The target is a metal-dependent protease of the PAD1/JAB1 superfamily, from Methanosarcinales. Its binding site spans a helix, a neighbouring strand and nearby loops, with a hydrophobic centre, exposed backbone and several glutamates around the rim.

Target sequence: MAFWRKKKQKERIWAIEEEALQFILEASRSTHPREFAGLLSAREGVITECILLPGTISSEMSAVLQLYMLPNIGYAGSVHSHPVPDTTPSEEDLALFSRTGSVHIIVGFPYTPDSWRCYDRAGNPRELEVVRTQA

The starting design is a helical minibinder of 67 residues: RMSREEIKKEVKKYLPIFDELEKKHPGLSEYIEQIKAILRQMEKDGTFSERQADSLLRQVREFIAAQ

Predicted starting complex, target first:
Amino acid sequence: MAFWRKKKQKERIWAIEEEALQFILEASRSTHPREFAGLLSAREGVITECILLPGTISSEMSAVLQLYMLPNIGYAGSVHSHPVPDTTPSEEDLALFSRTGSVHIIVGFPYTPDSWRCYDRAGNPRELEVVRTQA
Amino acid sequence: RMSREEIKKEVKKYLPIFDELEKKHPGLSEYIEQIKAILRQMEKDGTFSERQADSLLRQVREFIAAQ
């Protein structure tokens, strides 16, 4: 049975739970016009939780990342908001994507269920399904 | 799993603690103000699910303990 675990060591992230997306959208509205940021946790390829980060790339971001990432290496990706509708990653966003996992979400004002894009580690658009939260 | 009433009590407990932490750690003021904004929204009914509130309050407790 050990070989089966080795073959499945890296599951592709294919979805986000509706409640996790709703949390991100509501948190982004709560901090608007300041940017919201977080790290994404996944289970069985589905994003289920968001860990809060400072909203800008700064010394605060570095300090908080050290607090959360020193004991943990398994975050699926990142999320942050733009206070405008444009969800195009900046160069600073791309640098963060390269270091924080395989899936990256940008949510844009007005933070509705249709106001977001998903990107891979290189910043290329990719698909991500929204699935029902498991009861 | 926390009820809505328990969530509101937790938020009221933590907001003043974050006010004091901001004074002690001015280098984290942006992060602390972000947390406070989200906590204020979580106190309102219908903004966050109970499961999401539990997750956030766990993170808040861990952050406080690390200071």

All structures and binding outcomes here are predictions, with no laboratory measurement behind them. Each candidate adds a mutation to the parent, the best binder so far. Initially, the binder's second and third helices and their connecting loop cover target F23 and L52, while its arginines reach target E17, E19 and E49.

The first mutation, E5->A, is predicted to be advantageous. Neither side chain, on the binder's first helix, keeps contact with the target, so the interface does not explain the gain. Alanine's preference for helices may contribute. This candidate becomes the parent.

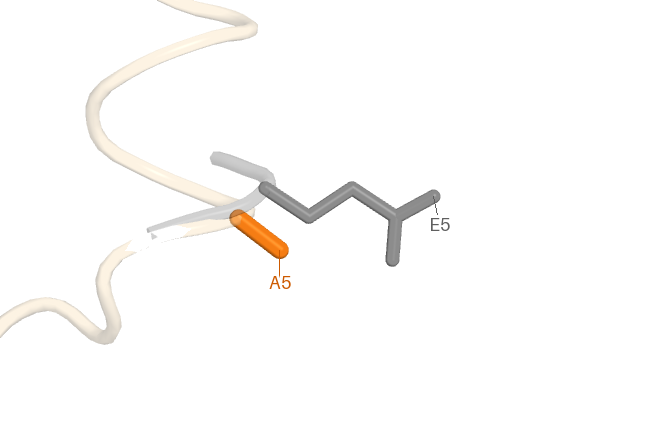
E5->A, with the old side chain gray and the new one orange; target residues, blue in other close-ups, are too distant to appear. Here and below, any dashes link polar atoms that lie close in one sampled model; the text follows the consensus of the predictions, so the two can differ.

T47->V, in the loop between the second and third helices, is predicted to be tolerated, with no real change. Threonine grazes target Q22 and E26, while the similarly sized valine rests against E26. Nonpolar contact with a charged rim residue apparently adds little, and the parent stays.

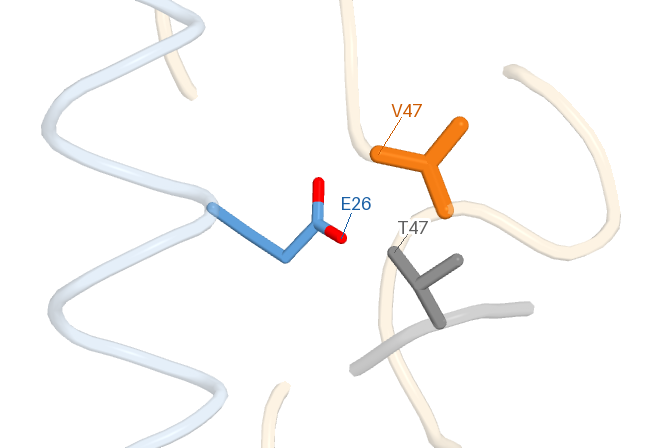
T47->V beside target E26.

On the third helix, S55->Y is predicted to be damaging. Serine both touches and hydrogen-bonds to target E49; tyrosine keeps the contact but loses the bond. Its hydroxyl probably sits too far out to serve the same partner.

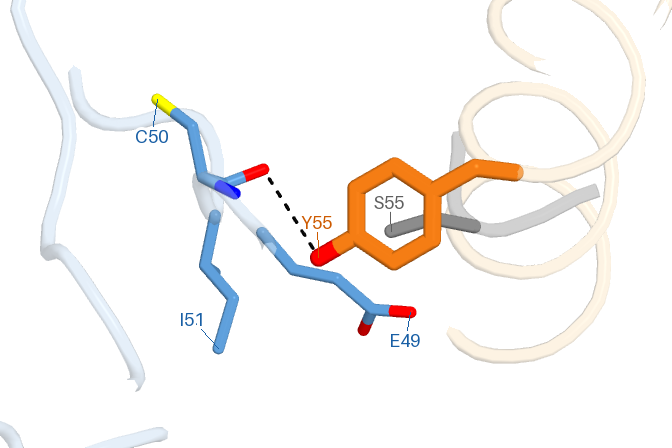
S55->Y with target E49, C50 and I51.

The prediction for R58->I, a turn further along, is damaging too. Arginine forms a salt bridge with target E49, whereas isoleucine finds no lasting partner. Binder S55 also loses its hold on that glutamate, suggesting that the two polar contacts support each other.

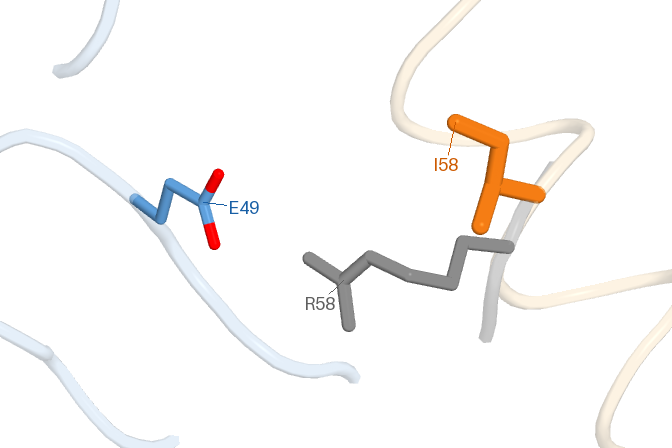
R58->I near target E49.

A37->K, on the second helix, is predicted to be tolerated but brings no gain. Both side chains only brush target S30. Elsewhere, binder D45 gains a salt bridge to target R29 while binder Y31 loses touch with target E60 and V64, changes that may offset each other. Alanine stays.

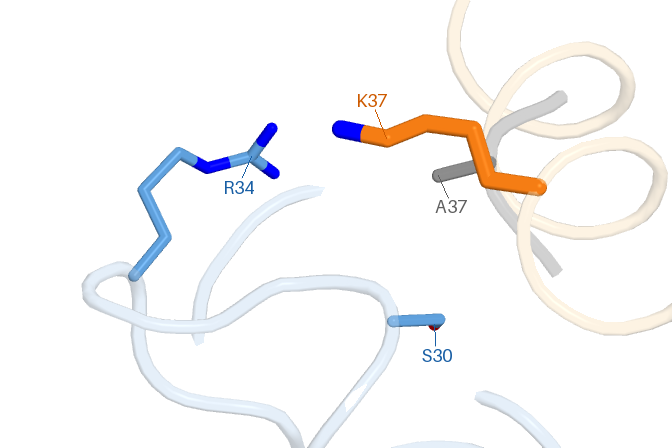
A37->K with target S30 and R34.

Back on the third helix, Q59->E is predicted to be damaging. Glutamine lies against target I51 and hydrogen-bonds to the backbone of target C50 and L52. Glutamate keeps the L52 bond but loses the one to C50. A likely reason is that an amide can both donate and accept hydrogen bonds, while a carboxylate only accepts.

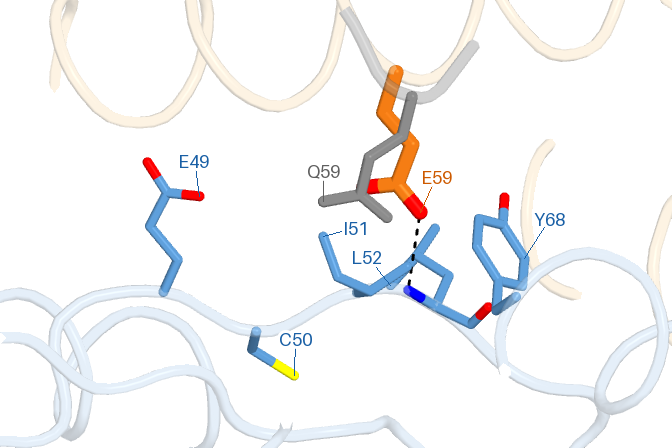
Q59->E among target E49, C50, I51, L52 and Y68.

L28->F, in the loop before the second helix, comes out as tolerated, with predicted binding about level. Leucine leans on target E60, which phenylalanine scarcely reaches. Contacts along the binder's second helix shuffle without net benefit, so the mutation is not kept.

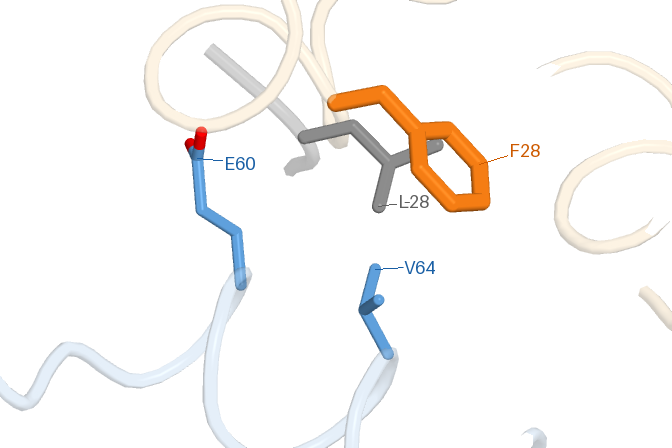
L28->F near target E60 and V64, with the old binder overlaid on the new pose.

Y31->T, early in the second helix, is predicted to be severely damaging. Tyrosine spreads across target L52, L53, P54 and V64 and hydrogen-bonds to the L52 backbone. Threonine reaches only target P54, touching it and bonding to its backbone. Binder I38 also slips off target L52. A short hydroxyl-bearing side chain seemingly cannot replace the ring's reach and surface.

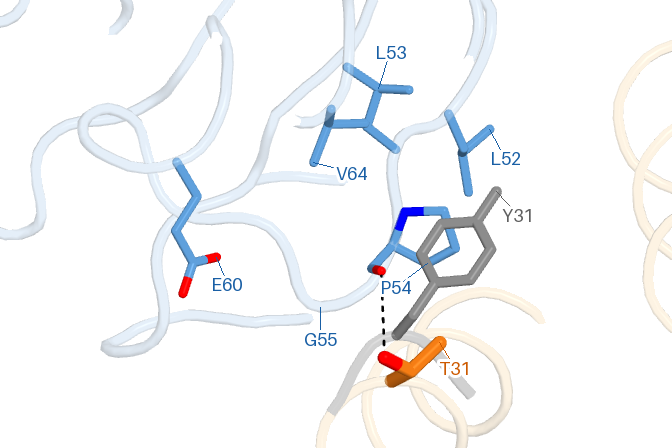
Y31->T with target L52, L53, P54, G55, E60 and V64.

Q52->M, on the third helix, is predicted to be advantageous. In the parent, glutamine touches target E19, A20 and F23 and bonds to the backbone of target T48. Methionine keeps only F23, while binder Q34 and I35 settle against target L52. A flexible, nonpolar side chain plausibly suits the aromatic ring better than an amide that is costly to bury. This candidate, carrying E5->A/Q52->M, is the new parent.

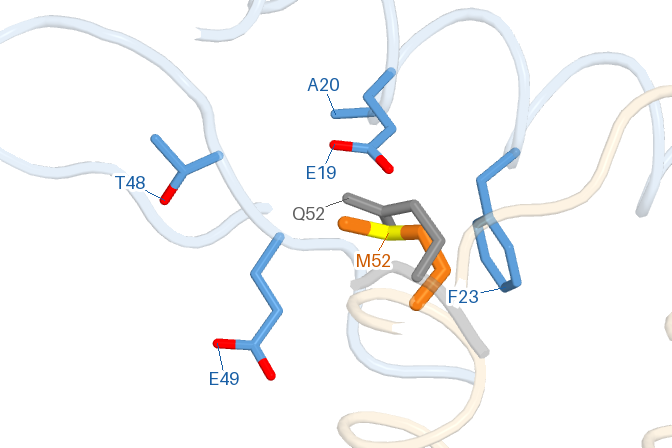
Q52->M among target E19, A20, F23, T48 and E49.

For I35->L, on the second helix, the predicted effect is strongly damaging. Isoleucine sits against target L52, but leucine hardly meets it. Binder Q34 loses that same partner, and binder I38 leaves target F23. Since the two side chains are isomers, shape is the likely cause: moving the branch point may spoil the fit over the hydrophobic centre.

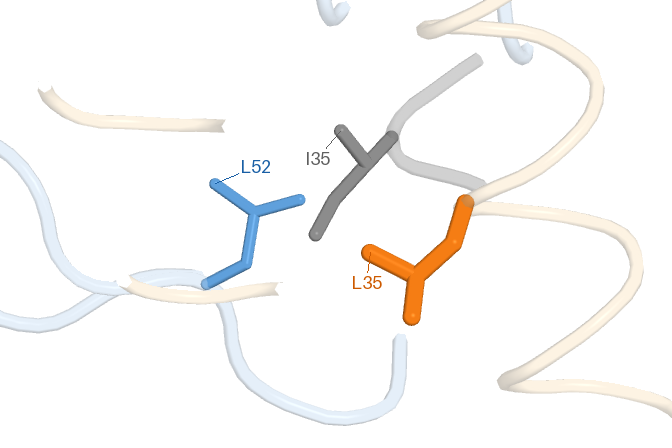
I35->L beside target L52.

Q59->F is predicted to be severely damaging. The ring cannot make glutamine's hydrogen bonds to the backbone of target C50 and L52. It instead meets target L53, P54 and M69, and the binder adopts a different pose. Together with the glutamate result, this suggests that the amide helps align the binder on the strand.

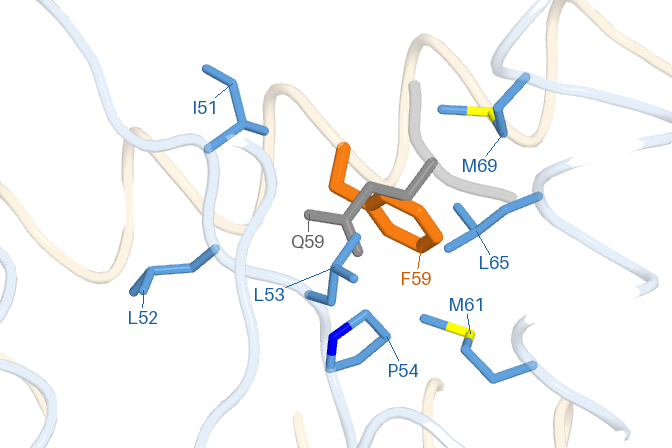
Q59->F with target I51, L52, L53, P54 and M69, the old binder superimposed on the new pose.

L56->A, on the third helix, is predicted to be tolerated, making no clear difference. Leucine contacts target F23, while alanine just skims target L52. Binder M52 gains contact with target E19 and A20, perhaps compensating for the lost bulk. The parent keeps its leucine.

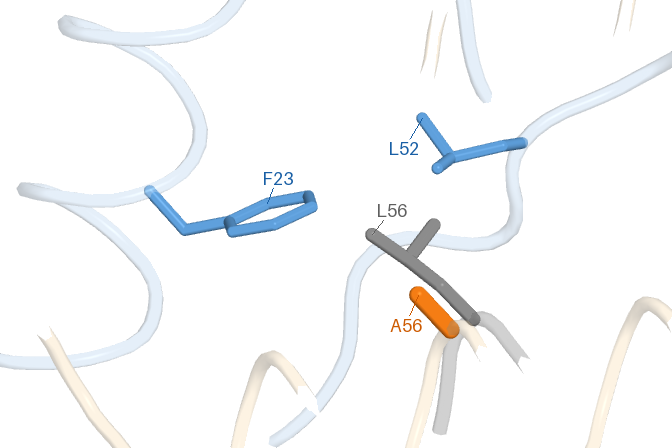
L56->A with target F23 and L52.

In the loop leading into the third helix, S49->K is predicted to be damaging. Serine hydrogen-bonds to target E19, whereas lysine merely lies against it and forms no salt bridge. A well-placed hydroxyl appears to be worth more here than an opposite charge.

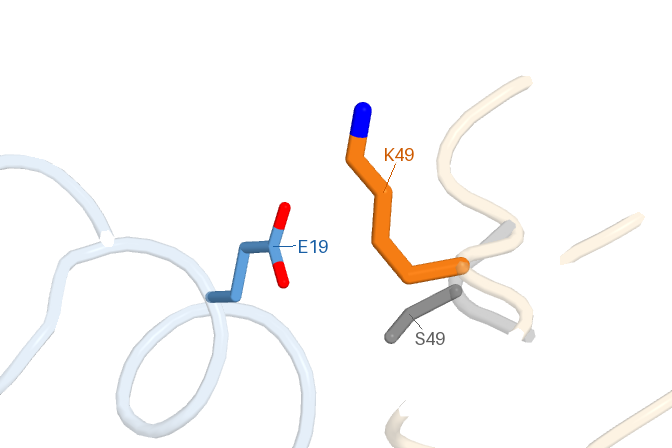
S49->K next to target E19.

E30->M, near the start of the second helix, is predicted to be highly damaging. Glutamate has only a glancing contact with target I57. Methionine engages target E60 through packing and a backbone hydrogen bond, and binder L28, S29 and Y31 join it there. Meanwhile, binder I35 and I38 lose target L52 and F23, respectively. The helix seems to gain the outer loop at the expense of the centre.

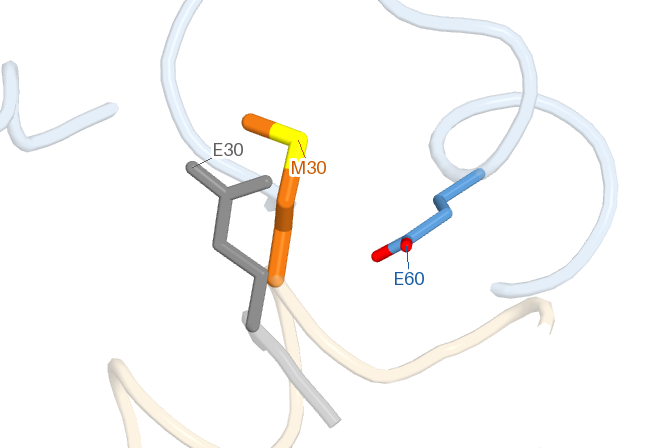
E30->M beside target E60, with the old binder laid over the new pose.

M52->Y is predicted to be damaging. Where methionine touches only target F23, tyrosine adds target E19 and A20 and a bond to the backbone of target T48, much as glutamine did. However, binder M42 and D45 lose their packing against target E26, and binder S55 against target E49. Accommodating a bulky ring with a polar tip may unsettle the surrounding fit.

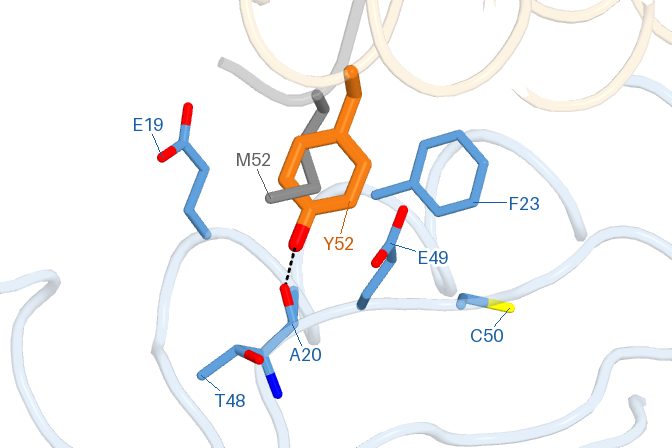
M52->Y among target E19, A20, F23, T48, E49 and C50.

L56->I is predicted to be tolerated, leaving the outlook unchanged. Isoleucine retains target F23 and adds target L52, but binder Q34 and I35 lose their contacts with the latter. The exchange looks roughly even, and the parent stands.

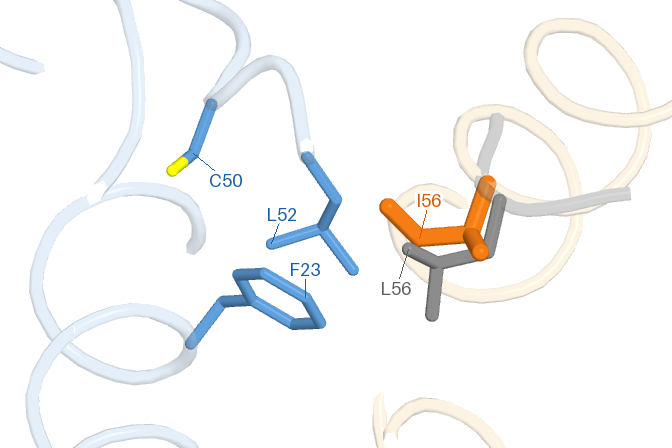
L56->I with target F23, C50 and L52.

The best design overall is E5->A/Q52->M, which has a confidently modelled interface and is predicted to be far better than the start.

Final sequence: RMSRAEIKKEVKKYLPIFDELEKKHPGLSEYIEQIKAILRQMEKDGTFSERMADSLLRQVREFIAAQ

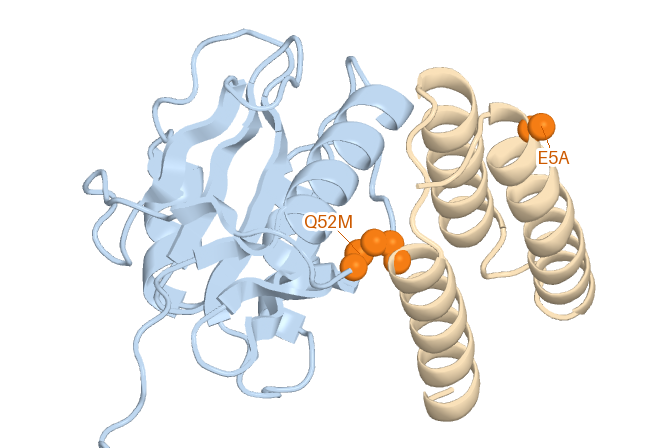
The final complex, with the target pale blue, the binder pale orange and the side chains from E5->A/Q52->M as orange spheres.

The predictions favor a binder that fits closely over target F23 and L52. On the second helix, that means a broad, hydrogen-bonding ring at Y31 and isoleucine's shape at I35, with nonpolar I38 and M42 alongside. On the third, flexible methionine is preferred to glutamine or tyrosine at position 52, while position 56 accepts alanine or isoleucine in place of leucine. Away from the interface, alanine is favored over glutamate at binder position 5.

Around that centre, the predictions favor precisely placed polar groups: binder Q59's amide on the target strand's backbone, small hydroxyls at binder S49 and S55 for target E19 and E49, and binder R58's positive charge for E49 as well. Binder R51, never varied, pairs with target E17 and E19. The changes to avoid are those that trade these bonds for bulk, shrink the binder's Y31, or gain contact at the edge of the site while loosening its hydrophobic centre.